The target is a Sel1 repeat family protein from the bacterium *Halomonas andesensis*, and the sequence used here may be only one domain of it. Sel1 repeats are short helical units that stack side by side. Every structure and every binding effect described below was computed, and none was measured, so whether any of these designs really binds is unknown.

Target sequence: MRIKMESLKNILLKIYISLTSFNRYTSEEYGHKAYNNKNYELAADMLFIPAENGDIQSQITLGIMYENGQGVPQNHAEAAKWYKKAAVQGSSNGQFYLSLLYKSGLGVPFSPTMAYVLESLSAAQGHKIACKNRNLSLEKLERNQVSEGQKITLSWHVGEDFPTCSDFNHFEE

The site lies mostly on helices. It offers aromatic and greasy side chains such as Tyr35, Ile60, Ile64 and Tyr97, polar ones such as His32, Gln57 and Thr61, and the positively charged Lys128 and Lys132. A short loop adds Gly126 and His127.

The binder is a nanobody, a single antibody domain that usually grips its target with three loops, CDR1 to CDR3. Its residues are numbered sequentially along the chain shown.

Starting binder sequence: QVQLVESGGGLVQAGGSLRLSCAASGFIFSHFDMYWYRQAPGKEREWVAAISFNGSHTEYADSVKGRFTISRDNAKNTVYLQMNSLKPEDTAVYYCYVSLGNKYWGQGTQVTVSA

In silico complex, binder last:
Amino acid sequence: MRIKMESLKNILLKIYISLTSFNRYTSEEYGHKAYNNKNYELAADMLFIPAENGDIQSQITLGIMYENGQGVPQNHAEAAKWYKKAAVQGSSNGQFYLSLLYKSGLGVPFSPTMAYVLESLSAAQGHKIACKNRNLSLEKLERNQVSEGQKITLSWHVGEDFPTCSDFNHFEE
Amino acid sequence: QVQLVESGGGLVQAGGSLRLSCAASGFIFSHFDMYWYRQAPGKEREWVAAISFNGSHTEYADSVKGRFTISRDNAKNTVYLQMNSLKPEDTAVYYCYVSLGNKYWGQGTQVTVSA
């Protein structure tokens, strides 16, 4: 059986990393290098474990890869999942990127209220583009949406999940 | 290792222009928003400009709006700050910044604007 050069190289690289693995930083570093070299399938393979283990940069990268279909089939629900994991850890970038998905209804139900929540959390950490988007959301939202969004924002703490469509089953589904 | 290396600072007369560059490495540049900050002597570091990861959104501090333009080249892993109509009050060390969970700063580049 003949194996193509790139297929064999990828198999050997995976075996090498498996045999030499010591911590998530090594797999993360190789995954980011693979991404920068446009080896997206390898990048996704290498970044999955660091992302599962809570590495924020790996989570953001996988989110963007799923959003754009890089090395994986395009899947906005998977993108939202990875952005949410980063957002729950307090990542201002994860909060901002997830807010964009809520604002477009891609991978998550359309929810300008949840977008406003995530924009507010991200802005509070100094994210300047999220700050602009939060102010624009205030101009567009109904007063009850602003009130509910601020209630969620003020009660939220790092490590907590966010409300889902089932929590607002009549609200934005 | 994350590195941010600023360049392009120098001495310029009021009304002049400079273009700053920040070369980034050690992370996936095209996935993160990038920022310029500055710090004048005796003052706290202040935000100047921000650009989204894909370049589609930019924001500016009021003090520089209309004079400064942030841009990025994701193929070169570089963010730029075009500074026009420079004033003496723009004199500062300019820093490139990114948040990846942890916060990373460049070493800075000095901009001096003489009257």
């Amino acid at each position: 059986m003949r194996i193509k050069m790139e297929s064999l190289k990828n198999i050997l690289l995976k075996i090498y990393i498996s045999l030499t693995s010591f911590n998530r930083y090594t797999s993360e570093e190789y995954g980011h290098k693979a991404y920068n070299n446009k080896n997206y399938e390898l990048a996704a393979d290498m970044l999955f474990i660091p992302a599962e283990n809570g590495d924020i940069q790996s989570q953001i990268t996988l989110g963007i890869m799923y959003e754009n279909g890089q090395g994986v089939p395009q899947n906005h629900a998977e993108a939202a999942k990875w952005y949410k994991k980063a957002a729950v850890q307090g990542s201002s970038n994860g909060q901002f990127y997830l807010s964009l998905l809520y604002k477009s209804g891609l991978g998550v139900p359309f929810s300008p209220t949840m977008a406003y929540v995530l924009e507010s959390l991200s802005a509070a950490q100094g994210h300047k583009i999220a700050c602009k988007n939060r102010n624009l959301s205030l101009e567009k939202l109904e007063r009850n949406q602003v009130s509910e969004g601020q209630k969620i924002t003020l009660s939220w703490h790092v490590g907590e999940d966010f409300p889902t469509c089932s929590d607002f089953n009549h609200f934005e589904e | 290792q994350v590195q941010l290396v600023e360049s392009g600072g120098g001495l310029v007369q009021a009304g002049g222009s400079l273009r700053l560059s920040c070369a980034a490495s050690g992370f996936i540049f095209s996935h993160f928003d990038m920022y310029w900050y500055r710090q004048a002597p005796g003052k706290e570091r202040e935000w100047v400009a921000a650009i989204s990861f894909n370049g589609s959104h930019t924001e500016y501090a009021d003090s520089v709006k209309g004079r400064f333009t942030i841009s990025r080249d994701n193929a070169k892993n570089t963010v730029y700050l075009q500074m026009n109509s420079l004033k003496p009050e723009d004199t500062a060390v300019y820093y490139c910044y990114v948040s990846l969970g942890n916060k990373y700063w460049g070493q800075g580049t000095q901009v001096t604007v003489s009257a």

In the starting model, CDR1 did much of the work: the binder's Ile28, His31 and Phe32 lay against the target's helices. CDR2 added Phe53, His57 and Glu59, and CDR3 contributed mainly through Ser99. This design was the first parent, the running best to which each trial was compared.

Trial 1 made the replacement I28T in the binder's CDR1. Under the I28T variant, interaction with the target was predicted to be disfavoured, and the parent stayed. Ile28 had packed against the target's His32, Tyr35 and Thr61, while its backbone hydrogen-bonded to Gln57. Thr28 kept only a hydrogen bond to His32. Threonine is smaller and more polar than isoleucine, which probably suited this partly greasy patch less well.

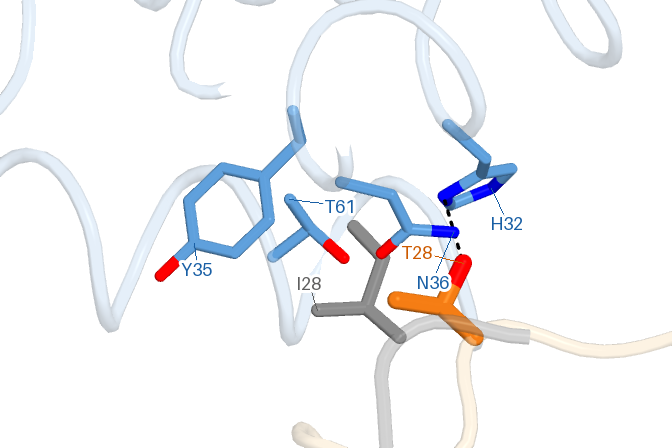
Binder replacement I28T, with the old side chain in gray, the new one in orange and the target's His32, Tyr35, Asn36 and Thr61 in blue. Only one of the repeated predictions is pictured each time, with dashes for its possible hydrogen bonds; a bond that most other predictions lack is treated as absent in the text.

Trial 2 made the replacement Y35E, also in CDR1. With Y35E applied to the binder, predicted binding went down, and the parent was kept. The binder's Tyr35 had packed on the target's Lys128, whereas Glu35 hardly met it. Opposite charges could in principle attract here, but that apparently did not make up for the lost aromatic ring.

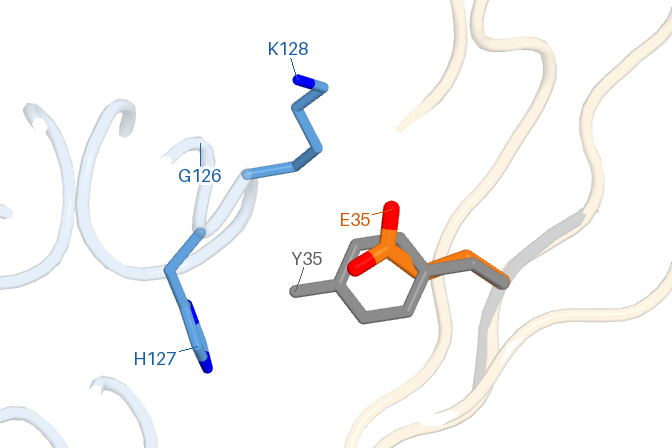
Binder replacement Y35E beside the target's Gly126, His127 and Lys128.

Trial 3 made the replacement H31W, at the centre of CDR1's contacts. What H31W produced, where the target was concerned, was much weaker predicted binding, so the parent did not change. His31 had hydrogen-bonded to the target's Tyr35, packed on Tyr35, Thr61 and Ile64, and used its backbone to reach Tyr97. With Trp31 the model gave no trustworthy placement, so there are no new contacts to read. Tryptophan is much bulkier than histidine and may simply have been too large.

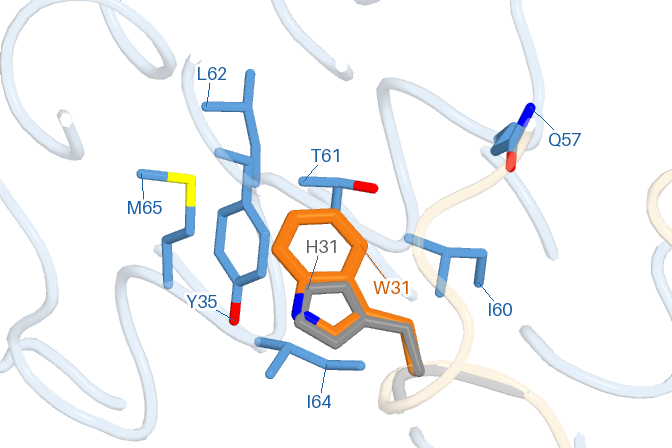
Binder replacement H31W, laid onto the parent's pose, near the target's Tyr35, Gln57, Ile60, Thr61, Leu62, Ile64 and Met65.

Trial 4 made two CDR1 replacements together, I28F and Y35F. Under the I28F and Y35F variant, interaction with the target was predicted to be favoured, and this design became the new parent. Phe28 still packed on the target's His32 and Tyr35 and kept the backbone bond to Gln57, though it lost Thr61. Phe35 moved from Lys128 to His127. Elsewhere, the binder's His31 gained a hydrogen bond to Thr61 and Asp33 gained contact with Tyr97, while Ser99 lost its backbone bond to Asn93. Both new side chains are aromatic and greasy, which may suit this surface, but the trial cannot say which one mattered.

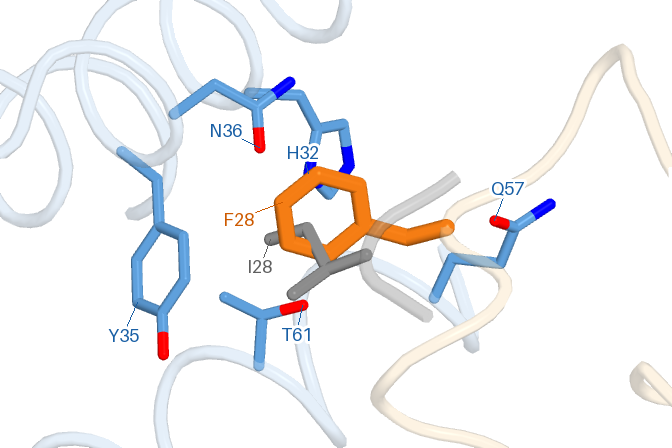
Binder replacement I28F near the target's His32, Tyr35, Asn36, Gln57 and Thr61.

Trial 5 made the replacement S99T in CDR3. With S99T applied to the binder, predicted binding went down, and the parent stayed. Ser99 had only grazed the target's Ser92 and Asn93, and Thr99 actually gained a backbone hydrogen bond to Asn93. The contacts therefore do not explain the loss.

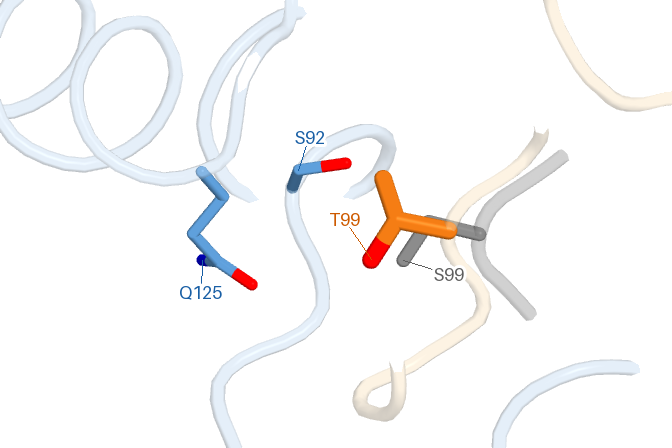
Binder replacement S99T near the target's Ser92 and Gln125.

Trial 6 made the replacements F27Y and F32D in CDR1. What the pair produced, where the target was concerned, was much weaker predicted binding, and the parent was retained. Phe27 had only brushed Gln57, but Phe32 had packed on the target's Gln57, Ile60 and Asn93. The model could not place the variant with confidence. Putting a charged aspartate where a greasy ring had met Ile60 is a likely cause, although F27Y was never tested alone.

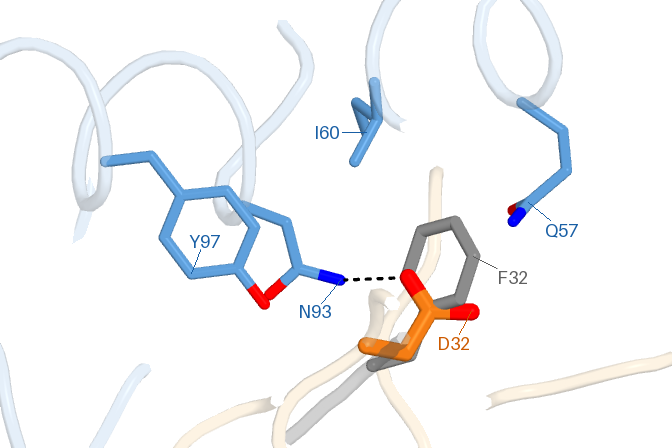
Binder replacement F32D near the target's Gln57, Ile60, Asn93 and Tyr97.

Trial 7 made the replacement F53R in CDR2. Under the F53R variant, interaction with the target was predicted to be favoured, and it became the parent. Phe53 had packed on the target's Tyr97. Arg53 kept that contact, added packing on Ile64 and formed a salt bridge with Glu67. The new pairing of opposite charges probably accounts for much of the gain.

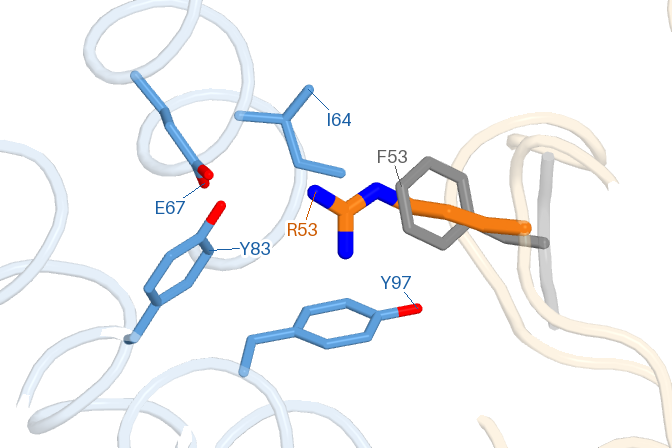
Binder replacement F53R near the target's Ile64, Glu67, Tyr83 and Tyr97.

Trial 8 made the replacements F28L and F32S in CDR1. With both applied to the binder, predicted binding went down sharply, and the parent held. Phe28 had packed on a broad set of target residues, including His32, Tyr35, Leu47 and Thr61, and Phe32 had covered Gln57, Ile60 and Asn93. No reliable pose emerged for the variant. Two aromatic rings were lost at once, which may be why, but the two losses cannot be separated.

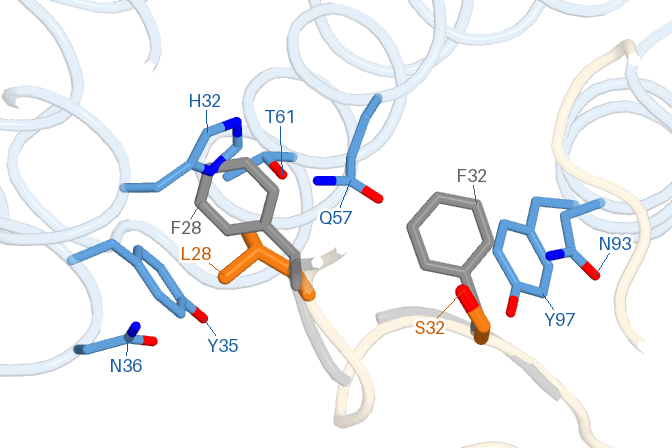
Binder replacements F28L and F32S near the target's His32, Tyr35, Asn36, Gln57, Thr61, Asn93 and Tyr97.

Trial 9 made the replacements R53I and H57Y in CDR2. What they produced, where the target was concerned, was much weaker predicted binding, so the parent remained. Arg53 had held its salt bridge to the target's Glu67, and His57 had packed on Ile129. The variant's position was too uncertain to interpret. Isoleucine carries no charge and cannot pair with Glu67, a plausible part of the loss; the share due to H57Y is unknown.

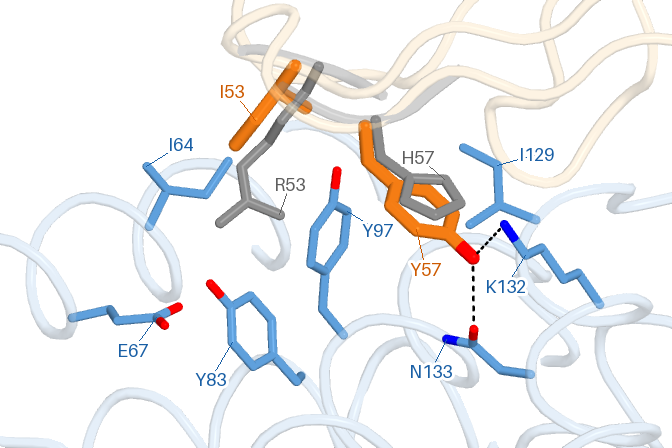
Binder replacements R53I and H57Y near the target's Ile64, Glu67, Tyr83, Tyr97, Ile129, Lys132 and Asn133.

Trial 10 made the replacements G26E and D33N in CDR1. Under this double variant, interaction with the target was predicted to be strongly disfavoured, and the parent stayed. Gly26 had scarcely met Gln57, while Asp33 had hydrogen-bonded to and packed on the target's Tyr97 and His127. The model lost its confident pose. Asparagine is close to aspartate in size but lacks its charge, which may have mattered, as may the charge added at position 26.

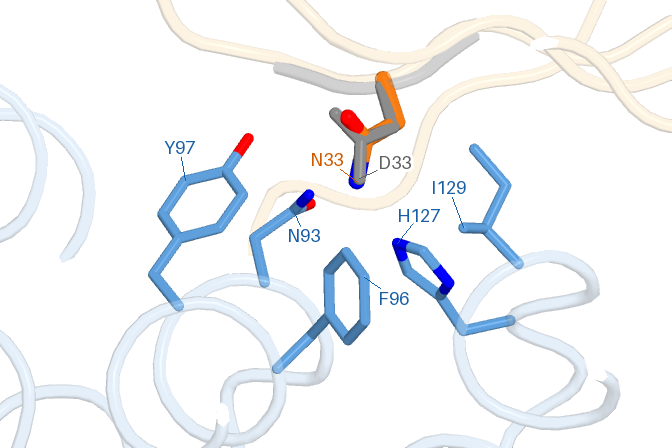
Binder replacement D33N, laid onto the parent's pose, near the target's Asn93, Phe96, Tyr97, His127 and Ile129.

Trial 11 made the replacements F35L in CDR1 and S52L in CDR2. With both applied to the binder, predicted binding went down sharply, and the parent was kept. Leu52 gained packing on the target's Phe96 and Ile129, and the binder's Glu59 gained a salt bridge with Lys132. Against that, Leu35 lost Phe35's packing on His127, and the backbone bonds from Phe27 to His32 and from His31 to Tyr97 disappeared. Leucine is greasy but has no ring, so position 35 may need aromaticity, though S52L could also have contributed.

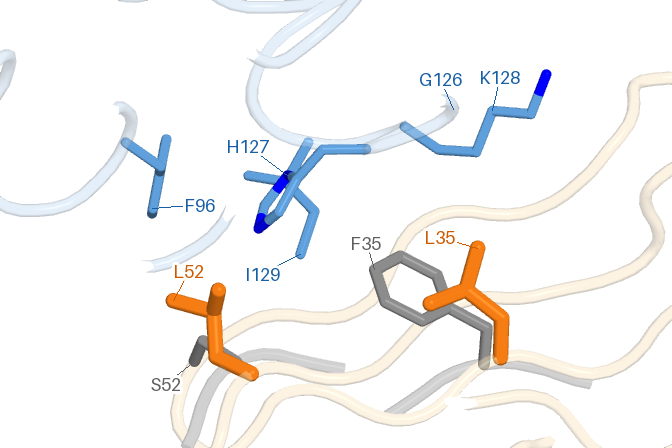
Binder replacements S52L and F35L near the target's Phe96, Gly126, His127, Lys128 and Ile129.

Trial 12 made the replacements H31Y in CDR1 and G101D in CDR3. What they produced, where the target was concerned, was much weaker predicted binding, and the parent did not change. His31 had by now hydrogen-bonded to both Tyr35 and Thr61 of the target, while Gly101 had only skimmed Ile56. The variant had no dependable pose, and this trial alone could not assign the blame.

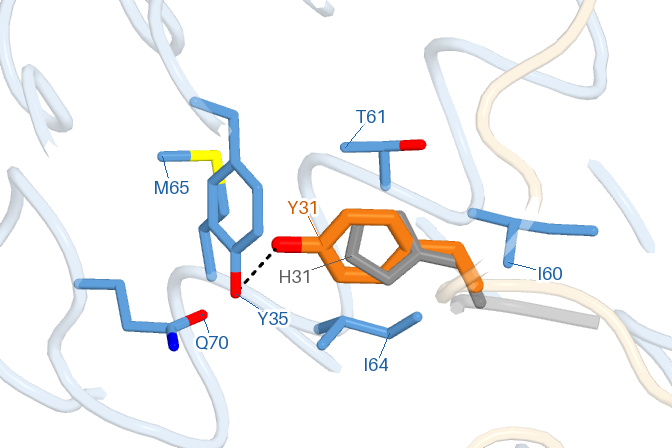
Binder replacement H31Y near the target's Tyr35, Ile60, Thr61, Ile64, Met65 and Gln70.

Trial 13 made the replacement H31Y by itself. Under the H31Y variant, interaction with the target was predicted to be strongly disfavoured, and the parent stayed. Again the model found no convincing placement. H31Y was thus enough to cause a large loss without G101D, whose own effect remains unknown. Tyrosine is aromatic and polar, as histidine is, but larger, so size is a reasonable suspect.

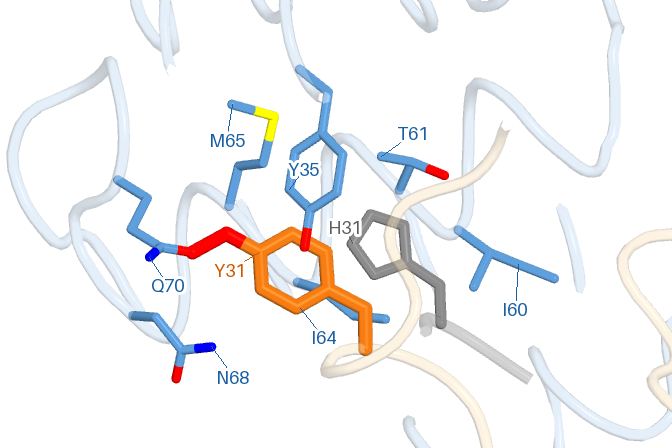
Binder replacement H31Y near the target's Tyr35, Ile60, Thr61, Ile64, Met65, Asn68 and Gln70.

Trial 14 made the replacements H31I and F35L, both in CDR1. With both applied to the binder, predicted binding went down sharply, and the parent held. Ile31 packed on the target's Gln57, Ile60, Thr61 and Ile64 and kept the backbone bond to Tyr97, but the side-chain hydrogen bonds to Tyr35 and Thr61 were gone. Leu35 again lost His127. Isoleucine's side chain cannot hydrogen-bond, a likely handicap here, though F35L shares the suspicion.

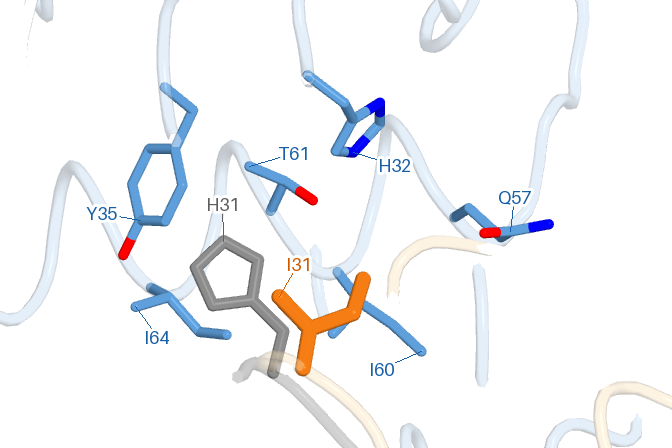
Binder replacement H31I near the target's His32, Tyr35, Gln57, Ile60, Thr61 and Ile64.

Trial 15 made the replacements A50L in CDR2 and S99V in CDR3. What they produced, where the target was concerned, was much weaker predicted binding, and the parent remained. Ala50 had packed on the target's Ile129, and Ser99 had lightly touched Ser92 and Asn93. The variant could not be placed confidently. Leucine's extra bulk at position 50 may have been unwelcome, but the pair was not separated.

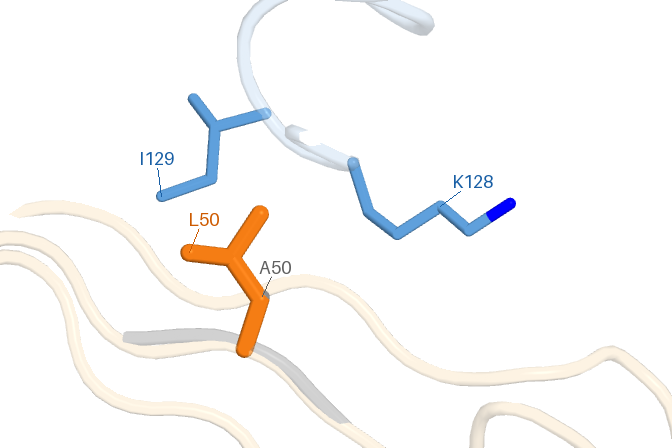
Binder replacement A50L, laid onto the parent's pose, near the target's Lys128 and Ile129.

Trial 16 made the replacements S30F in CDR1 and I51W in CDR2. Under this double variant, interaction with the target was predicted to be strongly disfavoured, and the parent stayed. Ser30 had just touched the target's Tyr35, and Ile51 had just touched Ile129. No firm pose resulted. Both new side chains are far larger, so crowding is possible, but the earlier contacts do not settle it.

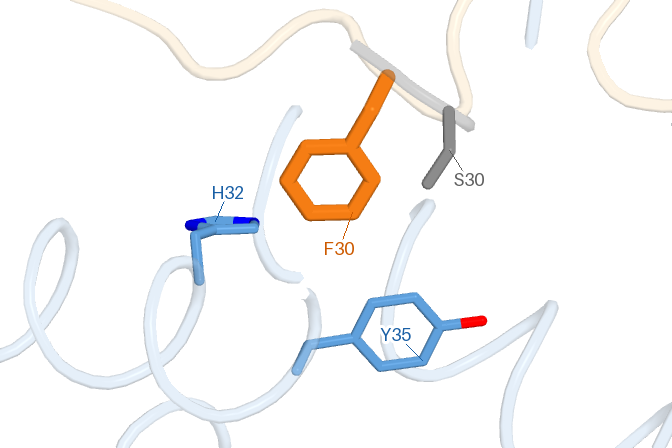
Binder replacement S30F near the target's His32 and Tyr35.

The overall best was therefore the parent set in trial 7, which carries I28F, Y35F and F53R. It was predicted to bind far better than the starting design, with a confidently modelled interface.

Final binder sequence: QVQLVESGGGLVQAGGSLRLSCAASGFFFSHFDMFWYRQAPGKEREWVAAISRNGSHTEYADSVKGRFTISRDNAKNTVYLQMNSLKPEDTAVYYCYVSLGNKYWGQGTQVTVSA

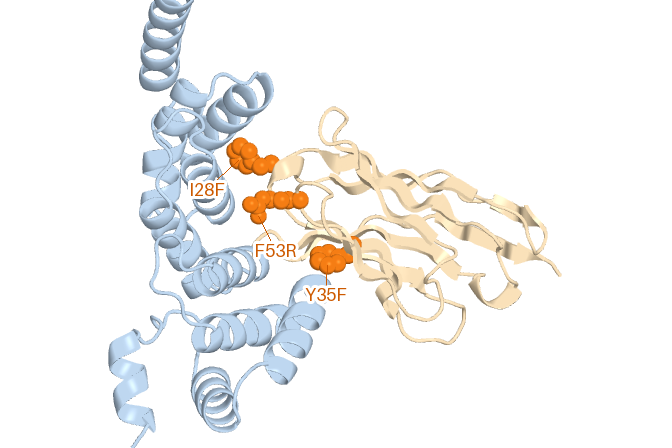
The whole final complex, with the target in pale blue, the binder in pale orange and the side chains that differ from the start as orange spheres.

For this target, the predictions favour a CDR1 that is largely aromatic but keeps two polar anchors. At binder position 28, phenylalanine packs widely around the target's His32 and Tyr35. It was preferred to isoleucine when paired with Y35F, while threonine alone was worse. At position 35, an aromatic ring is favoured: glutamate was worse, and leucine appeared in two poor variants, each time with a partner. Phenylalanine at 32 covers Gln57 and Ile60, and both variants that replaced it with something polar fared badly, though neither tested it alone.

The polar anchors are His31 and Asp33. His31 looks the least replaceable: tryptophan and tyrosine each failed alone, and isoleucine failed alongside F35L. It seems to need a side chain that is compact and able to hydrogen-bond. Asp33 meets Tyr97 and His127, and keeping it is the cautious choice, since its only replacement was tested together with G26E.

In CDR2, position 53 favours a long, positively charged side chain that can reach Glu67 while resting on Ile64 and Tyr97. The predictions give no support for adding bulk at positions 30, 50, 51 or 52, although each was tested only in a pair. At position 99, even the small change to threonine was unfavourable, for reasons the contacts do not show. A new contact, then, is not by itself a sign of better predicted binding: S99T and S52L both gained some, in variants that ranked lower.